# A nanobody on the helical face of a DUF982 protein

The surface this nanobody covers is mostly helical, with exposed aromatic and aliphatic side chains lying among charged ones. It belongs to the target, a DUF982 domain-containing protein from Rhizobiaceae.

Target sequence: MRQTAHFRPVGLASMGLGHYAVINSVWDAARTLLHEWPVDDGEDYFEAVKSCLDAIIGDLPPDEVRASFIRAAHEAGISVIEAAD

Starting nanobody: QVQLQESGGGLVQTGGSLRLSCKASGRSIGYYWMAWSRQAPGKQREFVASISPYSVQAYYSGSVKGRFTVSRDNAKETVYLQMNDLKPEDSAVYYCAALFLAAEEVDDDDRVYWGRGTQVTVSS

Structure prediction before any mutation:
């Protein structure tokens, strides 16, 4: 189910769960942006949503989704924890 | 299960216009992200346009922004792509897609339903 759209993990703190979430796929990023995000506006938010769609129905590389997702997290005030390679 | 059927393709001169339709059956598309992609011979499938559930937000590729408009009529279970100022590089098979993005991860939540496609040919 998740084979072709994965990227290096991104940790998100302060998601309202009492602990952080780990996101490592385009589909998980899209779900998080659409269902669990603290805001539903902002330039970086819209770019992140668009990048997820581009990767799902087009050919945008998952690493570009990851980059835009991190920018959206910073815009929303969410702490980002990047795993080391 | 969602079945999608595109129509409205054809041959058109450079600078012309076409309106594509995508009729859905099986389930209501109001809860789905609806999208258009295209594939020209020898090229990878590329994103063209998408529209959010309930027609709130539309997104476009840079190559079509300002020329193409996506819209939806949920009462008719139909999505449209208005294509203006067509160029030869717009020639491709255009595909309609429906994306279901569940609130929580489940095995079936990564589904994309694709139509059969409709040919658009833009002549010089």

All structures and outcomes here are computed predictions, not measurements. Residues are numbered sequentially along each chain, not by an antibody scheme. Every swap is in the binder, and each mutant is made from the running best and compared with it.

## The CDR3 loop

Q: Hypothetically, would A103Y make this nanobody worse at binding the target or better?

A: Neither, by prediction, so alanine stays. In CDR3, A103 rests against target H35. Tyrosine keeps that contact, reaches target R31 and E36, and hydrogen bonds to E36, yet these additions bring no clear gain.

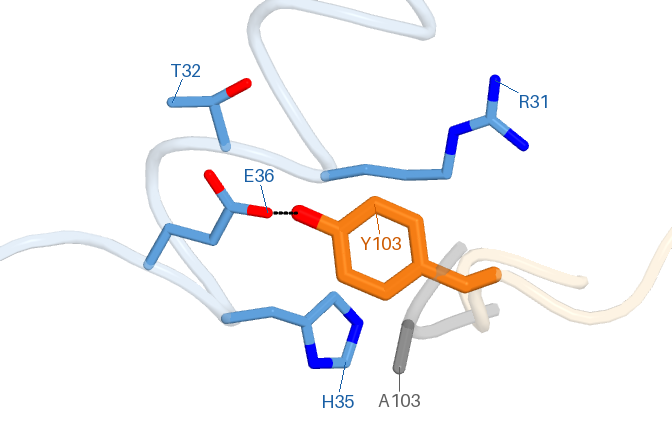
A103Y beside target R31, H35 and E36, with the old side chain gray, the new one orange and target residues blue. In every panel, a dashed line is a polar contact in that particular model; the text counts only contacts that most of the models share.

Q: Any binding benefit from V112L?

A: Yes, a large predicted benefit, and this mutant becomes the running best. Valine at this CDR3 position touches target W27. The longer leucine spans both W27 and I56, probably covering that hydrophobic surface more fully. Elsewhere, binder E105 gains a salt bridge to target R31.

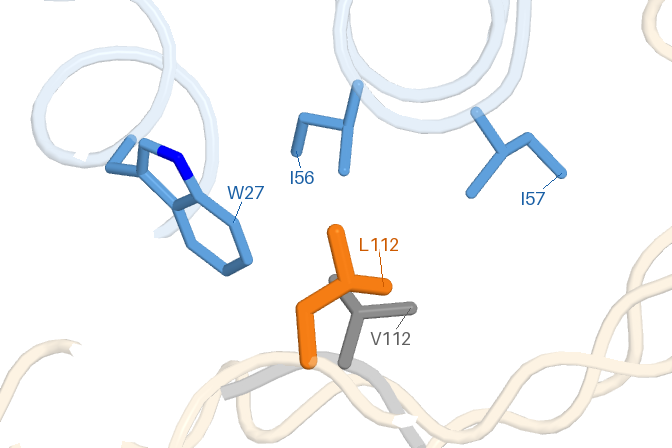
V112L with target W27, I56 and I57.

Q: Can you tell me how binding shifts, if at all, with L101R?

A: Predicted binding shifts sharply downward, and leucine stays. L101 in CDR3 lies against target W27 and L34 and makes a backbone hydrogen bond to target H35. The mutant cannot be placed reliably on the target. A charged side chain probably suits this greasy spot poorly, especially with target R31 nearby.

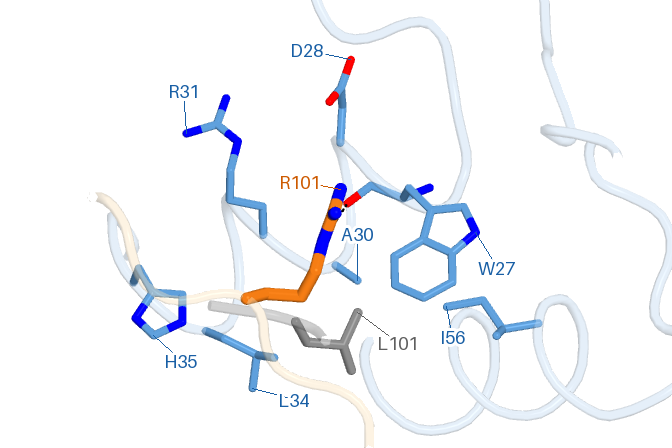
L101R with target W27, R31, L34 and H35.

## CDR2 and CDR1 alongside CDR3

Q: Does the Y59M mutant bind the target less well than the running best?

A: Yes, less well in the prediction, so the swap is dropped. In CDR2, Y59 lies across target F46, V49, K50 and L53. Methionine keeps the others but loses L53, suggesting that a flexible chain covers this patch less well than a broad ring.

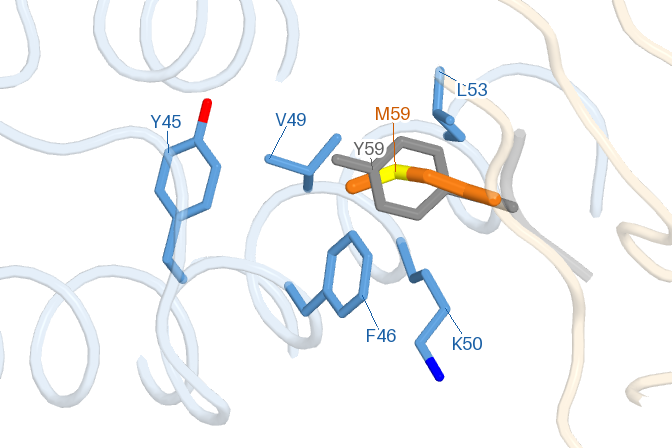
Y59M with target F46, V49, K50 and L53.

Q: What's F100E likely to do to binding?

A: It is expected to diminish it greatly, so phenylalanine stays. Either side chain at this CDR3 position only grazes target W27, and the changes appear elsewhere. Binder A103 leaves target H35 and binder E105 loses its salt bridge, while binder W33 and L101 gain contact with target V49 and A30, respectively. F100 may help hold the loop in shape.

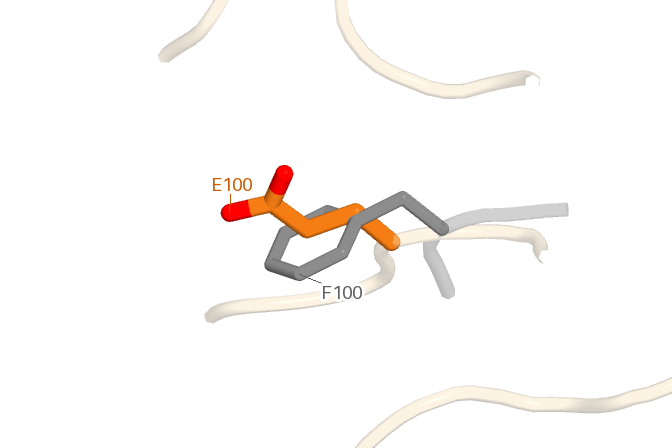
F100E, with no target residue close enough to be drawn.

Q: Hypothetically, would Y54S, L99I and D110F together make binding worse or better?

A: Better, by prediction, and all three join V112L in the running best. Neither position 54 in CDR2 nor 110 in CDR3 has a lasting target contact before or after. Also in CDR3, L99 touches target I56 and I57, and isoleucine adds W27. Its different branching may fit the patch better, but no single swap can be credited.

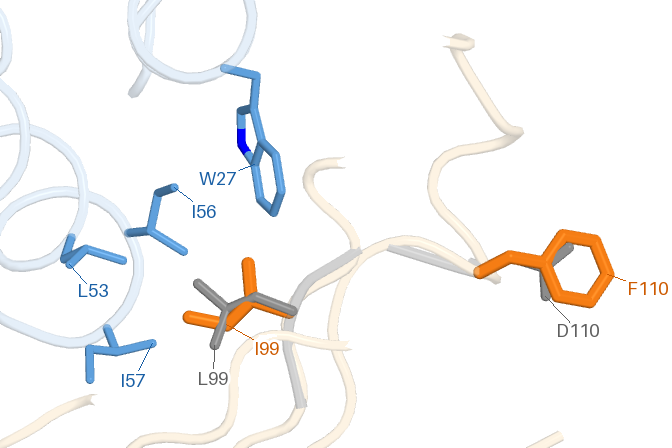
L99I and D110F with target W27, I56 and I57.

Q: Any binding benefit from W33V?

A: None. It is a large predicted liability and is discarded. W33 in CDR1 presses on target L34 and L53, which the much smaller valine hardly reaches. Binder Y59 also loses target L53, and binder A103 loses the backbone hydrogen bond it now makes to target H35. A new contact between binder L101 and target A30 apparently cannot compensate.

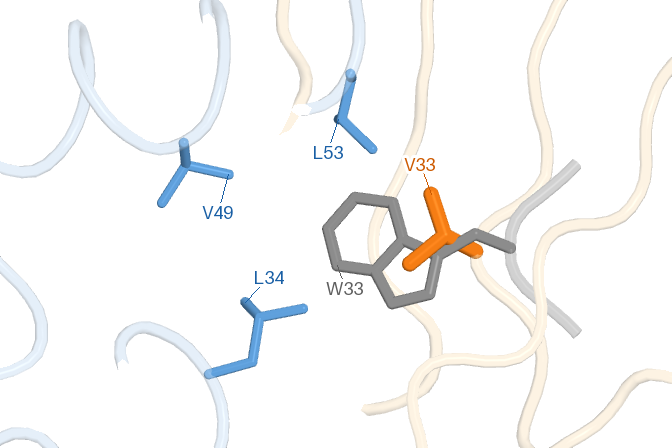
W33V with target L34, V49 and L53.

## The middle and base of CDR3

Q: How does binding shift, if at all, with A102P, A103T and D108E?

A: It shifts far downward in the prediction, and none of these CDR3 swaps is kept. Proline, like A102, only brushes target R31 and H35. Threonine still touches H35 but lacks the backbone hydrogen bond, and position 108 loses its faint contact with target R2.

Binder E105 loses its salt bridge, though it also escapes the like charge of target D28. Binder R111 leaves target W27 as binder F110 settles against target W27 and R31. The loop seems to rearrange, with no one swap clearly responsible.

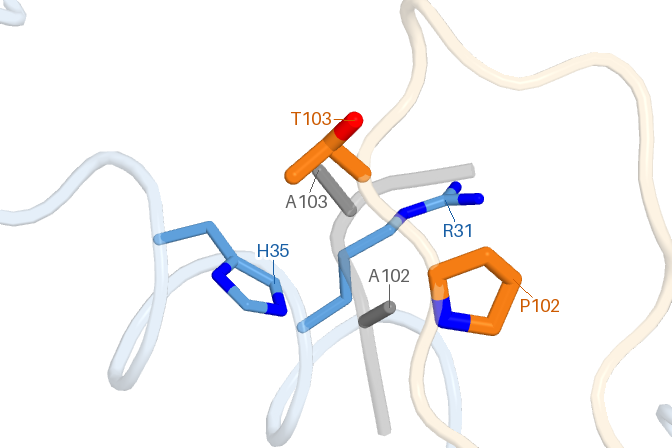
A103T and A102P with target R31 and H35.

Q: Does the mutant with A97P, I99L and R111K bind less well than the running best?

A: Yes, far less well as modelled, and it is set aside. In the running best's CDR3, A97 skims target I57, I99 meets target W27, I56 and I57, and R111 leans on W27 near the like charge of target R31. The mutant has no dependable bound arrangement. Proline may distort the base of the loop, though its effect cannot be separated from the others.

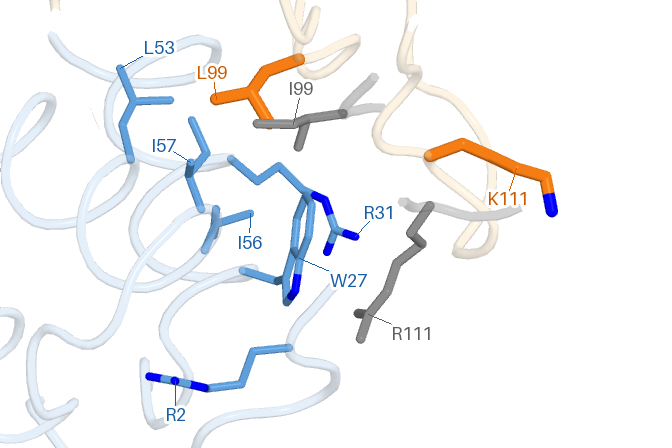
I99L and R111K with target W27, R31, I56 and I57.

Q: What's A102P alone likely to do to binding?

A: Likely nothing, the prediction says, so alanine stays. Both residues lightly touch target R31 and H35. Binder A103 gains a backbone hydrogen bond to R31, and binder R111 is no longer near that charge. The earlier drop with A103T and D108E therefore probably comes from one or both of those swaps, or from the combination.

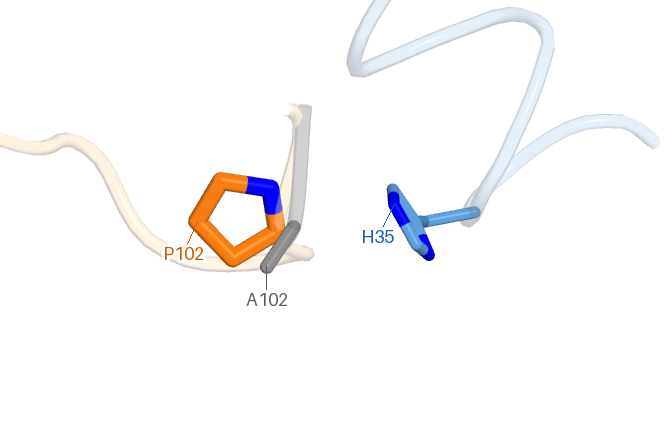
A102P with target H35.

## Contacts across the three loops

Q: Hypothetically, would Y59R, D108R and R111E make binding worse or better?

A: Much worse, by prediction, and none is retained. They put a charge where binder Y59 covers target F46, V49, K50 and L53, and reverse the CDR3 charges near target R2 and R31. No trustworthy placement emerges. Arginine may be unwelcome on a largely nonpolar patch beside a lysine, but any of the swaps could contribute.

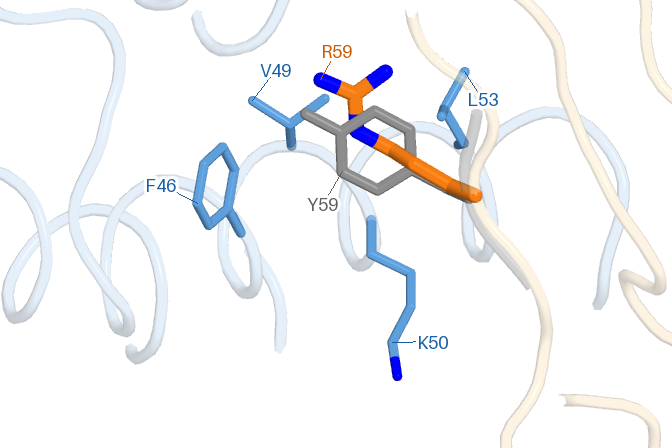
Y59R laid onto the earlier design's pose, with target F46, V49, K50 and L53.

Q: Any binding benefit from Y59I, A103W and R111E?

A: None. The set is a large predicted liability and is dropped. Isoleucine keeps target V49 and K50 but loses F46 and L53. Tryptophan touches target H35 without alanine's backbone hydrogen bond. Glutamate removes a like charge near target R31 but scarcely reaches W27, where arginine rests. Binder F110 picks up W27, while binder L101 loses target L34. Several losses plausibly add up.

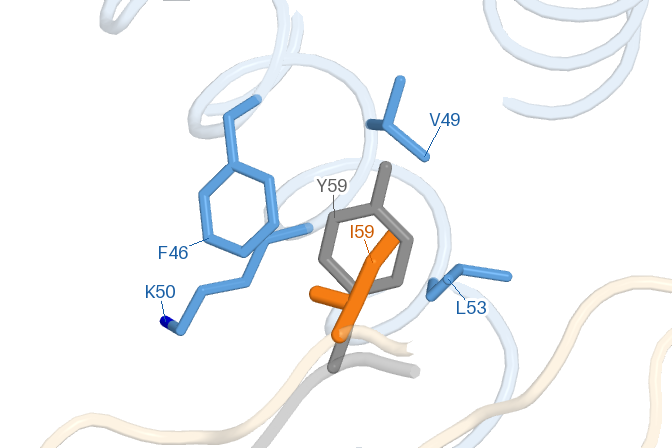
Y59I with target F46, V49, K50 and L53.

Q: Could you tell me how binding shifts, if at all, with W33F, S50T and L101N?

A: Computed binding shifts steeply downward, leaving the running best unchanged. Beforehand, binder W33 covers target L34 and L53, S50 in CDR2 grazes L53, and binder L101 covers target W27 and L34. The mutant's position is too uncertain to read contacts from. A smaller ring and a polar replacement for leucine could both weaken the hydrophobic cover around L34.

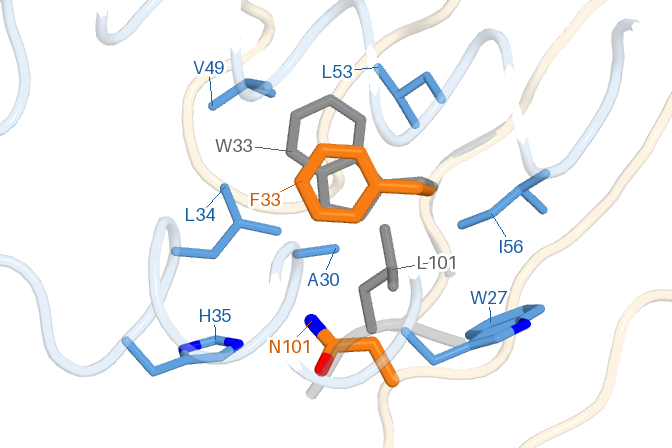
W33F and L101N laid onto the earlier design's pose, with target W27, L34, H35 and L53.

Q: Does the S52I mutant bind less well than the running best?

A: Yes, predicted binding is far weaker, so serine stays. S52 in CDR2 has no persistent target contact, and isoleucine just reaches target L34. Binder Y59 loses target K50 and L53, and binder I99 loses target I57, although binder W33 gains target V49 and binder L101 gains target A30. The added bulk may nudge the interface out of register.

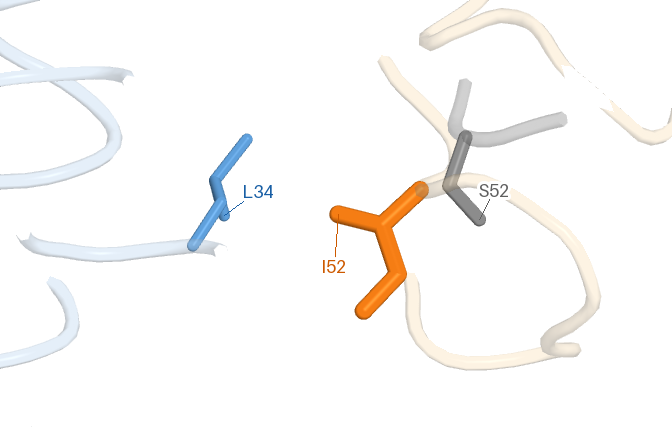
S52I with target L34.

Q: What's A103I likely to do to binding?

A: Likely diminish it, according to the prediction, and the swap is not kept. Isoleucine still lies against target H35, but the backbone hydrogen bond goes, and binder L112 loses target W27. Size alone is an unlikely cause, since tyrosine is tolerated here in the starting design. Branching next to the backbone may be what disturbs the loop.

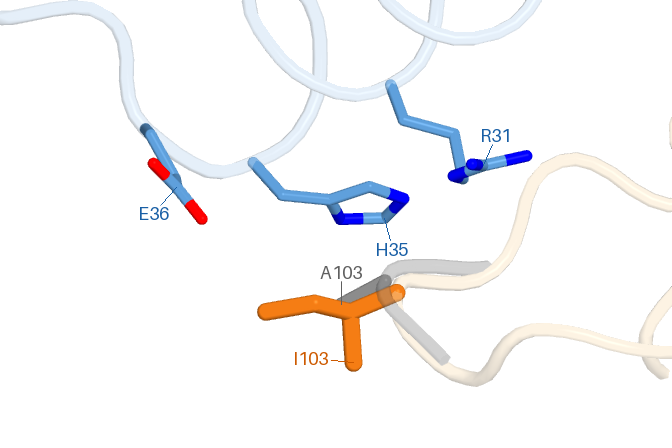
A103I with target R31, H35 and E36.

Q: Hypothetically, would Y59I, E104Y and R111I make binding worse or better?

A: Far worse as modelled, so all three are dropped. Binder I59 again holds target V49 and K50 while missing F46 and L53. In CDR3, E104 has no stable contact and tyrosine only brushes target R31, while replacing R111 gives up target W27. Reduced coverage at 59 and 111 is a plausible cause, though neither is isolated here.

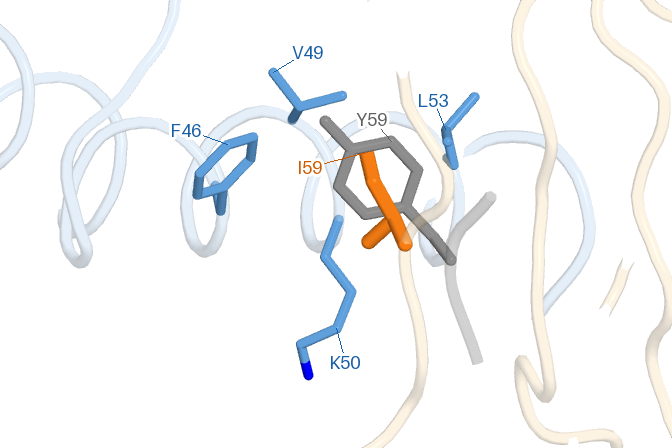
Y59I beside target F46, V49, K50 and L53.

## Around target L53, I56 and I57

Q: Any binding benefit from S50V?

A: No predicted benefit and no harm, so serine stays. Valine turns a glancing contact with target L53 into a firm one, but binder framework residue F47 loses its own contact with L53. Binder S37 gains a hydrogen bond to the backbone of target I57. The changes may roughly cancel.

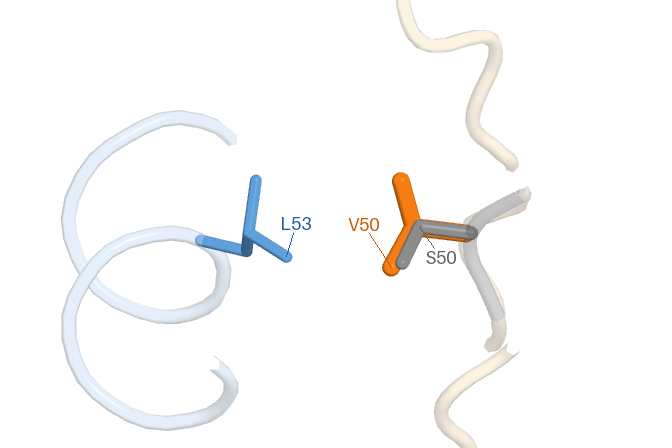
S50V with target L53.

Q: How does binding shift, if at all, with A35W, S50L and E105D?

A: It is predicted to shift a long way downward, and the mutant is discarded. A35 in CDR1 touches target I57, and tryptophan adds L53, which leucine at 50 also meets more closely than serine does. However, the nanobody moves on the target: binder W33 loses target L53, and binder F47 loses target D54 and I57. The shorter D105 lacks the salt bridge to target R31. Crowding may be displacing established contacts, with the lost charge pair possibly adding to the cost.

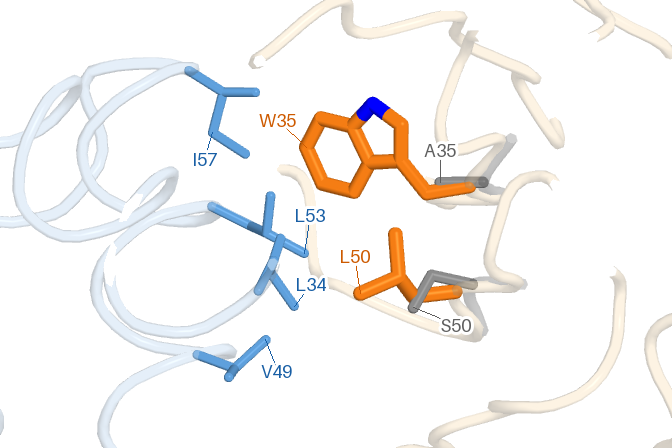
S50L and A35W with target L34, V49, L53 and I57, the old binder laid onto the new pose.

Q: What's L112G likely to do to binding?

A: It is expected to diminish it greatly, so leucine stays. L112 bridges target W27 and I56, whereas glycine holds no contact. Together with the valine result, this suggests that the position needs enough hydrophobic reach to meet both.

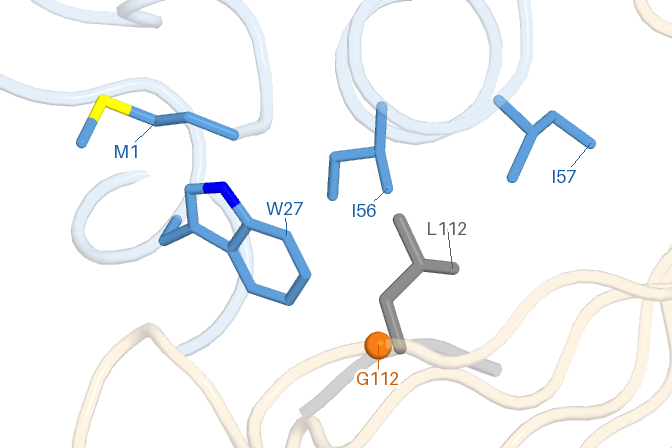
L112G with target W27, I56 and I57.

## The whole interface

The best design overall carries Y54S, L99I, D110F and V112L. It is predicted to bind far better than the start, and its modelled interface is moderately confident.

Final nanobody: QVQLQESGGGLVQTGGSLRLSCKASGRSIGYYWMAWSRQAPGKQREFVASISPSSVQAYYSGSVKGRFTVSRDNAKETVYLQMNDLKPEDSAVYYCAAIFLAAEEVDDDFRLYWGRGTQVTVSS

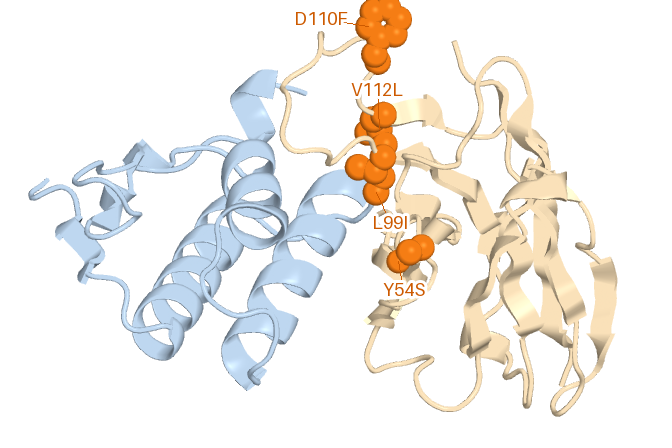
The final complex, with the target pale blue, the binder pale orange and side chains that differ from the start as orange spheres.

The predictions favor a binder that covers target W27, I56 and I57 with well-fitted aliphatic side chains. Leucine at binder 112 is the clearest gain, while isoleucine at 99 is supported only as part of a group. Leucine at 101 and a large aromatic at 33 extend the cover over target L34 and L53, and tyrosine at 59 spans target F46, V49, K50 and L53. The binder's framework helps too: F47 and W114 lie against target I57, and R45 hydrogen bonds to the target backbone at I57 and D59.

At the polar edge, the favored binder keeps A103 with its backbone hydrogen bond to target H35, E105 paired with target R31, and R111 against target W27, although swaps at 105 and 111 are tested only in combinations.

The predictions argue against charge at binder 100 or 101, smaller side chains at 33 or 112, loss of the ring at 59, and isoleucine at 52 or 103. Even residues that hardly meet the target can matter, and an added contact is no guarantee of a gain, particularly when it displaces existing ones.